Design review of a nanobody against a bacterial plasmid stabilization system protein

The starting design is a 124-residue nanobody (VHH) lying across a mostly helical face of its target, a bacterial plasmid stabilization system protein. None of these binders has been made or tested; structures and binding effects alike are predictions.

Target sequence: MNVEFLDIAERELDDAFKYYDGIYKGLGLRFIAELESSIERIKLHPAAWQKASSVTHKCLLNRFPYSIIYQIKGDLLLVVAIASSHQRPNYWTNRTSS

Starting design: EVQLLESGGGEVQPGGSLRLSCAASGFTYRNPLESWYRQAPGKQREWVSIIKLPLRDLYAESVKGRFTISRDNAKNTLYLQMSSLRAEDTAVYYCARFVRSDDGSYDEWGTVYWGQGTLVTVKP

Computed backbone of the complex, before any changes:
């Protein structure tokens, strides 16, 4: 299964990395690593995670208040947001599938 | 067993260039997160650049357009190409690898490995 990020979702990842690594060195690396591990878990059972909308699913990270918001498009897992729990719920809904 | 060894540091004039290398040995893990950090005198160690393949590489704002991170998979070596060097780039440069578990299972407690550092000095 192939994984792709929307540009804006990749920027959200980068911003989260900068935030955590700014707290102390290496914490941002741990954030990215947990995100990658969560993506591997999603790939095992892509449809098993909680729905976030009619066309998206949500996977909450274990150690960080962030969720991976994604859409399944055939063999593609499209990450539409790396959503902080401090953001308004569903702020990413205009990003789905065009 | 596991070692990261930086090299390529040295003294350089402003505007000059250096290429740092980080040779890795003893690693049996796959798909490590690879990065460069630096620590200037009297400051905390801070990130410089990260390889996030297949996503685009990330750079600190202060080094964008001047530094390029790359990897030679055959040599298991991480590089940092530095150009247009400035006095504020003077620091000890460290490579780092975060390594998840080697079987694809969930690993919430992976390990960050650090090199010993290589000194870069940009002289006036």
């Amino acid at each position: 299964m192939n994984v792709e990020f929307l540009d804006i979702a990749e920027r959200e990842l980068d911003d989260a990395f900068k935030y955590y690594d700014g707290i102390y060195k290496g914490l941002g690396l741990r954030f990215i690593a947990e995100l990658e591990s969560s993506i591997e878990r999603i790939k095992l059972h892509p449809a098993a995670w909680q729905k976030a909308s009619s066309v998206t699913h949500k996977c909450l990270l274990n150690r960080f208040p962030y969720s991976i918001i994604y859409q399944i498009k055939g063999d593609l897992l499209l990450v539409v947001a790396i959503a902080s729990s401090h953001q308004r719920p569903n702020y990413w809904t205009n990003r789905t599938s065009s | 067993e596991v070692q990261l060894l930086e090299s390529g540091g040295g003294e350089v004039q402003p505007g000059g260039s250096l290429r740092l290398s980080c040779a890795a040995s003893g690693f049996t893990y796959r798909n490590p997160l690879e990065s460069w950090y630096r620590q200037a005198p009297g400051k905390q160690r801070e990130w410089v650049s990260i390889i996030k393949l297949p996503l685009r590489d990330l750079y600190a704002e202060s080094v964008k357009g001047r530094f390029t991170i790359s990897r030679d998979n055959a040599k298991n070596t991480l590089y940092l190409q530095m150009s247009s060097l400035r006095a504020e780039d003077t620091a000890v440069y460290y490579c780092a690898r975060f390594v998840r578990s080697d079987d694809g299972s969930y690993d919430e407690w992976g390990t960050v490995y650090w090199g010993q550092g290589t000194l870069v000095t940009v002289k006036p």

Numbering is sequential along each chain, with no antibody scheme. The binder's CDR2 pairs K52 with target E10 and D14, and R56 with E10, while L55 and L58 rest on target F5 and F17 respectively. Binder L33, W47, I50 and F98 cover the helical surface around target F17, L29 and A33. Framework Y37 hydrogen-bonds to target D21, and CDR3 reaches target R30, R41 and R63. Each round modifies the template, meaning the best design so far.

In round 1, the binder with L33→I + R100→V + E108→W is predicted to be a comparable hit to the template, which stays. I33 adds target L29 to its neighbours, V100 gives up only faint contacts, and W108 leans on target R63 in place of a salt bridge. These effects may be small or may cancel.

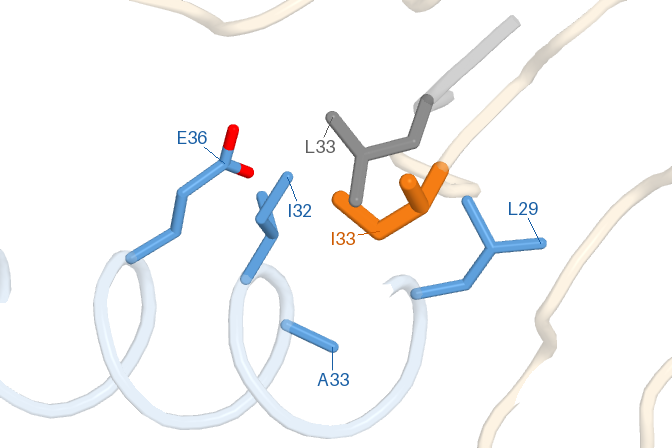
L33→I beside target L29, I32 and A33, with the old side chain gray, the new one orange and target residues blue. Only one of the repeated predictions is pictured each time, with dashes for its possible hydrogen bonds; a bond that most other predictions lack is treated as absent in the text.

The L58→F + G110→E variant performs worse than the template in the predictions and is dropped. F58 meets target D14 and F17 as leucine does, but position 110 loses its backbone hydrogen bond to target R30. That bond may need glycine's flexibility, though neither change is isolated.

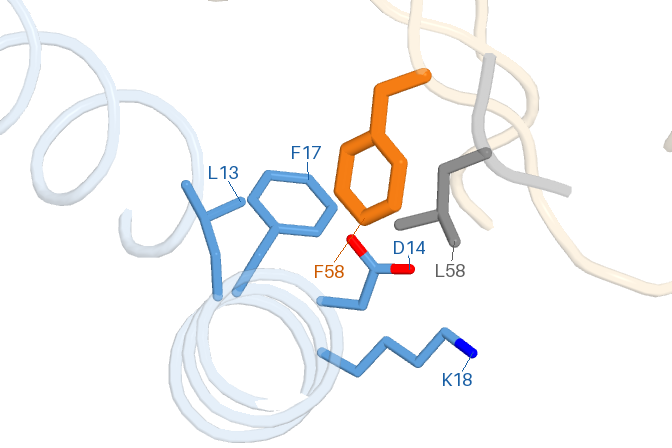
L58→F beside target L13, D14, F17 and K18.

Bearing L55→K, the binder is expected to bind less strongly, and the template stands. Leucine rests against target F5, whereas lysine finds no stable partner. The aromatic ring probably needs a nonpolar neighbour.

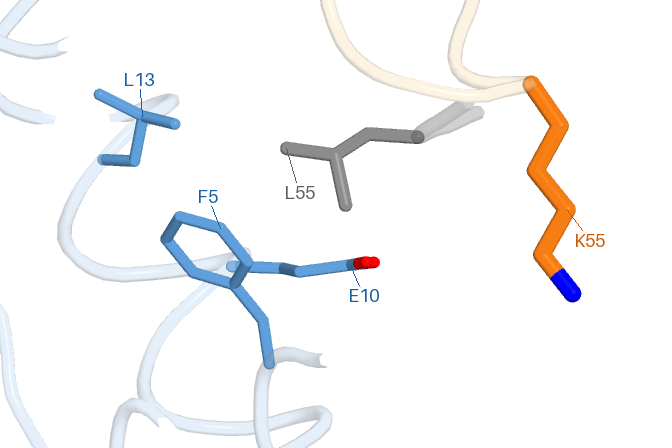
L55→K beside target F5, E10 and L13.

Once L55→I + R56→K + L58→I is made, the modelled interaction is undermined, and the set is discarded. I55 still reaches target F5, but K56 loses the salt bridge and backbone hydrogen bond to target E10, and I58 no longer covers target F17. Either loss could contribute.

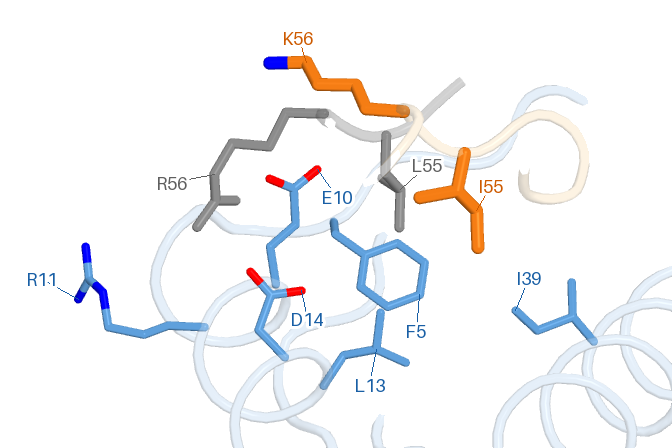
L55→I + R56→K near target F5, E10, L13 and D14.

P54→F is expected to raise affinity, and this variant becomes the template. Proline makes no lasting contact, while phenylalanine settles against target V3, E36 and I39. Neighbouring binder L53 also gains contact and a backbone hydrogen bond with E36. The ring appears to fill an unused, partly hydrophobic patch between strand and helix, and removing proline may let the loop adjust.

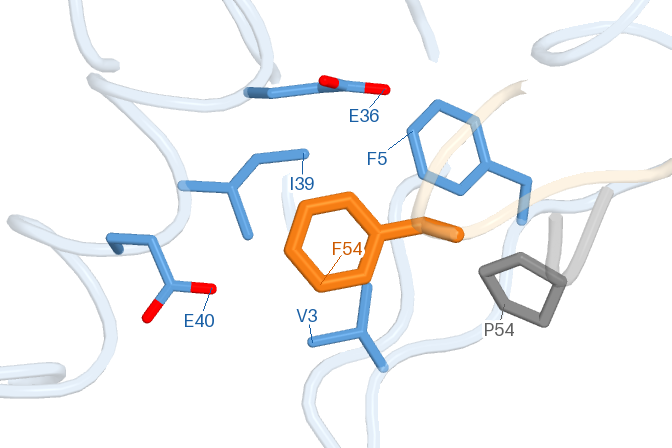
P54→F among target V3, F5, E36, I39 and E40.

For the K52→R + Y106→D + V112→I variant, the interface is computed to bind better, and all three changes carry forward. R52 keeps the salt bridges to target E10 and D14, and the larger I112 sits against target G26 and R30, which valine only grazes. D106 gives up a backbone hydrogen bond to target R63. Arginine's broad charged group or the closer fit at 112 may explain the gain, but their effects are not separated.

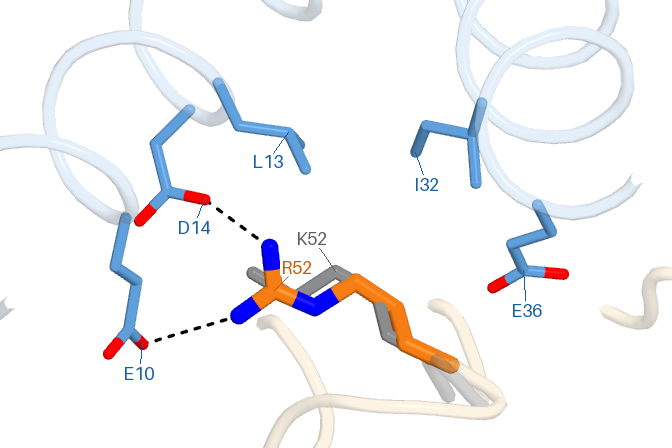
K52→R near target E10, L13, D14 and I32.

In round 7, the binder with F54→R + R56→K + W109→Y is a far weaker predicted hit and is set aside. R54 forms a salt bridge with target E40 but abandons V3, E36 and I39. K56 loses its bridge to target E10, and Y109 keeps target R63 while losing R30 and F64. Given round 5, vacating the hydrophobic patch is a likely contributor.

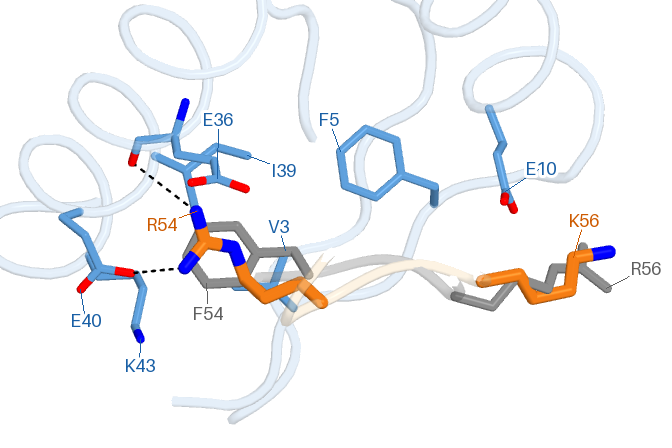
F54→R + R56→K near target V3, E10, I39 and E40.

The L55→P + R56→W + I112→P variant is predicted to perform far worse than the template, which is retained. P55 slips off target F5 and E10. W56 touches both but carries no charge, and binder positions 52 and 56 both lose their salt bridges to E10. P112 exchanges target R30 for L29. The prolines may also distort their loops.

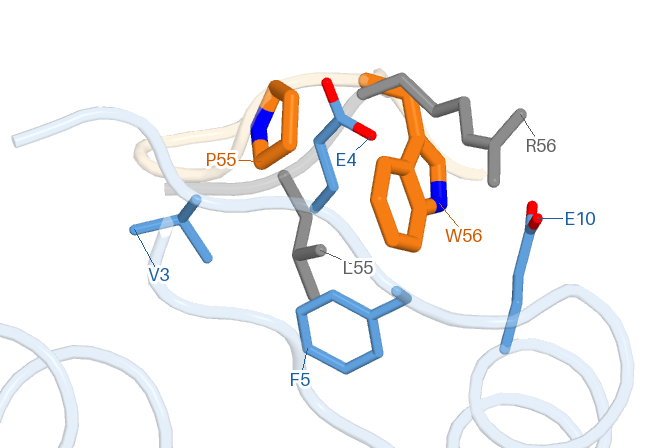
L55→P + R56→W near target V3, E4, F5 and E10, with the old binder laid onto the new pose.

With L33→A + L55→V, the binder is modelled to bind more strongly and becomes the template. Binder A33 keeps target L29 and A33 but releases I32, which binder R52 now touches. V55 holds target F5 and E10 and adds L13. Binder R56 and Y37 gain hydrogen bonds to target E10 and G26 respectively. The smaller side chains may together let the binder seat more closely.

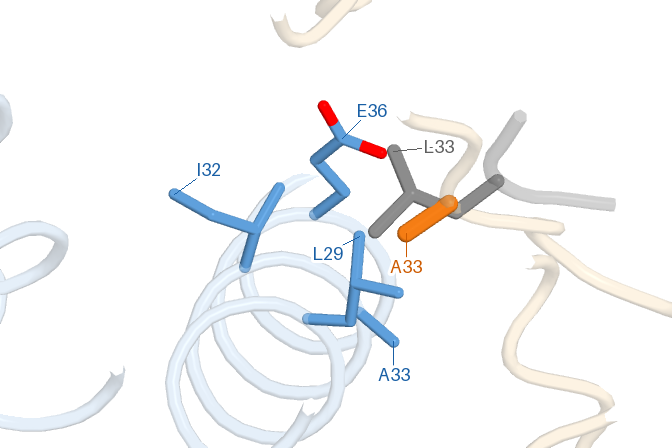
L33→A beside target L29, I32, A33 and E36.

Once I112→T is made, the predicted interaction is preserved at about the template's level, and isoleucine stays. Threonine only brushes target G26 and R30, so close contact here seems dispensable.

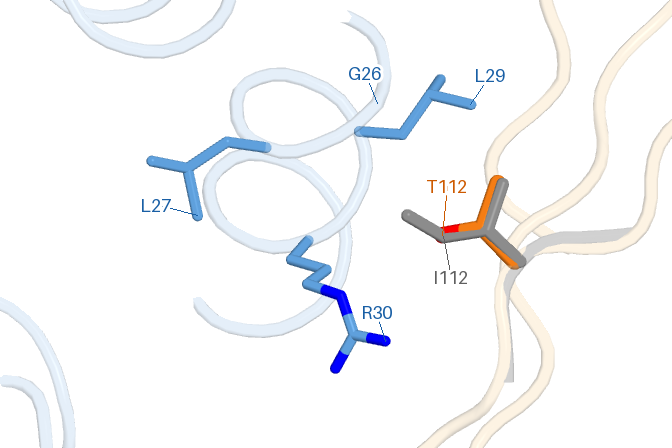
I112→T beside target G26, L27, L29 and R30.

I112→Y is expected to leave affinity essentially intact and is not adopted. Tyrosine keeps target G26 and R30 and hydrogen-bonds to the G26 backbone. Meanwhile binder A33 loses its contacts and binder G110 its hydrogen bond to R30, which may offset any benefit.

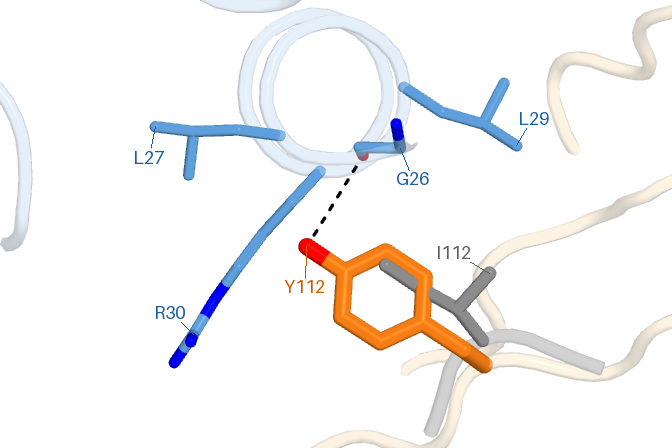
I112→Y beside target G26, L27, L29 and R30.

For the L53→I variant, the modelled interface binds much as before, and leucine remains. Both residues touch target E36 and make a backbone hydrogen bond to it, an interaction that should depend little on side-chain branching.

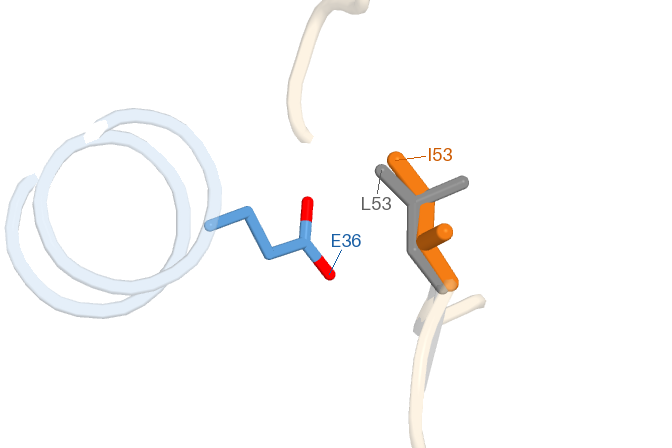
L53→I beside target E36.

In round 13, the binder with V55→R + L58→A + D107→V is computed to be a far weaker hit and is dropped. R55 keeps target F5 and forms a salt bridge with E10 but loses L13, while binder R56 loses its backbone hydrogen bond to E10. A58 no longer reaches target D14, and position 107 stays marginal. Crowding around E10 and a gap at 58 are plausible causes.

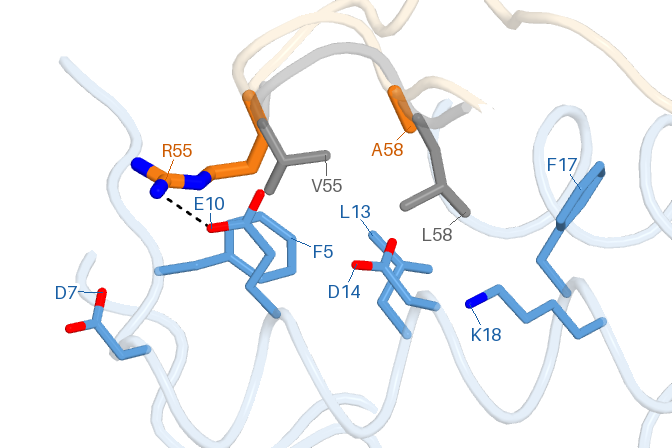
V55→R + L58→A near target F5, E10, L13, D14 and F17.

The R97→Y variant is predicted to perform on par with the template, which is unchanged. Either side chain only skims target L29, suggesting a peripheral position. Binder R56 loses its backbone hydrogen bond to target E10 at no evident cost.

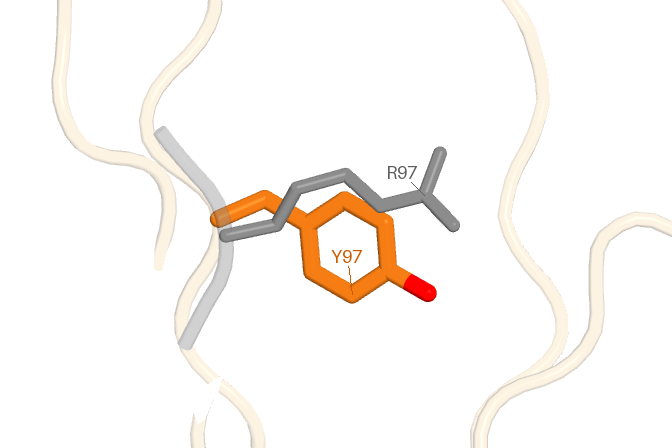
R97→Y, with no target residue close enough to be drawn.

Bearing N31→Y + W109→D, the binder has roughly unchanged predicted strength, and neither change is kept. Position 31 goes from faint contact to no consistent contact. D109 replaces tryptophan's contact with target R30 and R63 with a salt bridge to R63, and binder E108 gains one to target R41. Charge pairing may make up for the lost ring.

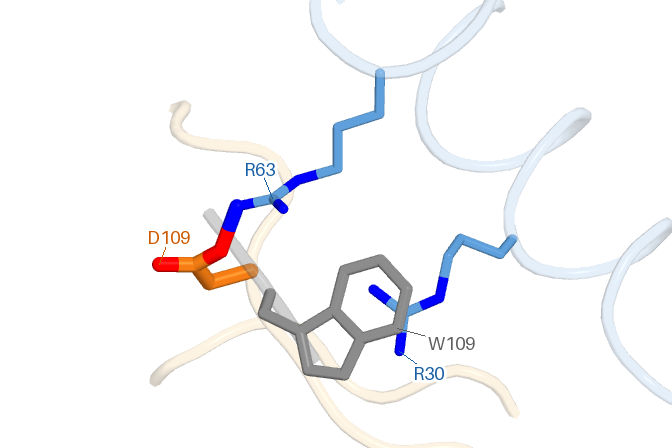
W109→D beside target R30 and R63.

When W109→D is made alone, the modelled interaction is likewise preserved, and the template stands. Aspartate now forms salt bridges with both target R30 and R63. These arginines seem to accept an aromatic face or an acid about equally.

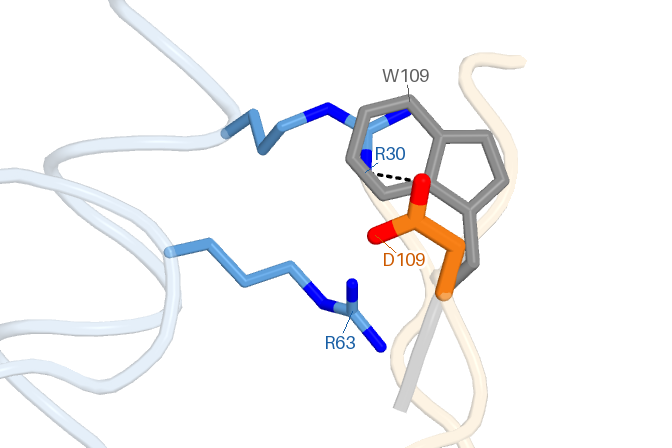
W109→D as a single change, beside target R30 and R63.

R56→K + E108→D is expected to leave affinity about the same and is not carried forward. K56 gives up the salt bridges to target E10 and D14, position 108 stays at the fringe of target R63, and binder I112 adds target L29. The contacts do not explain this tolerance, but it cautions against blaming R56→K alone for rounds 4 and 7.

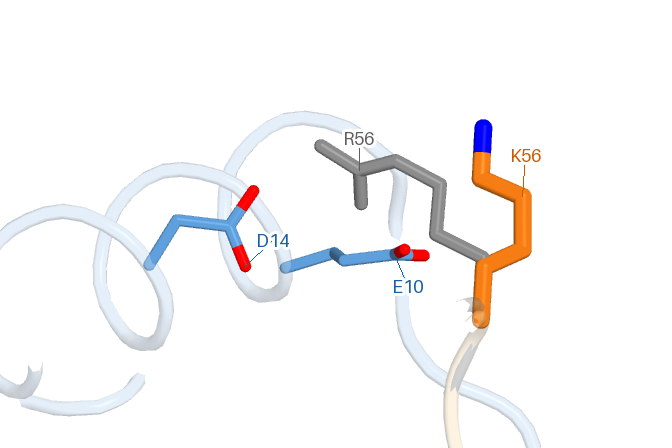
R56→K beside target E10 and D14.

The best design overall is the template from round 9, carrying L33→A + K52→R + P54→F + L55→V + Y106→D + V112→I. Its predicted binding is far better than that of the starting design, and its interface is modelled with confidence.

Final design: EVQLLESGGGEVQPGGSLRLSCAASGFTYRNPAESWYRQAPGKQREWVSIIRLFVRDLYAESVKGRFTISRDNAKNTLYLQMSSLRAEDTAVYYCARFVRSDDGSDDEWGTIYWGQGTLVTVKP

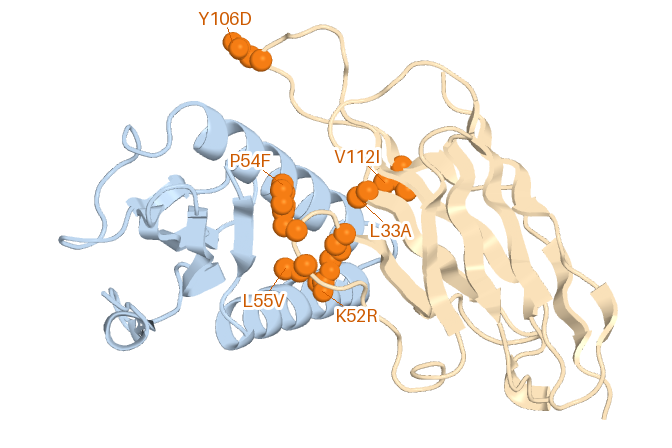
The final complex, with the target pale blue, the binder pale orange and side chains that differ from the start as orange spheres.

The predictions favor a binder whose CDR2 combines hydrophobic contact with positive charge. The clearest evidence supports phenylalanine at 54, against target V3, F5 and I39, and a nonpolar residue at 55, against F5. Valine there does best, in company with alanine at 33. Arginines at 52 and 56 face the acidic patch of target E10 and D14, though lysine at 56 can be tolerated. Binder Y37, W47, I50 and F98 cover the helical face but are never varied. Positions 97, 109 and 112 accept quite different side chains, and 53 takes leucine or isoleucine.

The predictions disfavor lysine at 55. They also disfavor arginine at 54, arginine or proline at 55, glutamate at 110 and replacements of L58, although these appear only alongside other changes. In CDR2, they favor keeping hydrophobic contact over trading it for another salt bridge.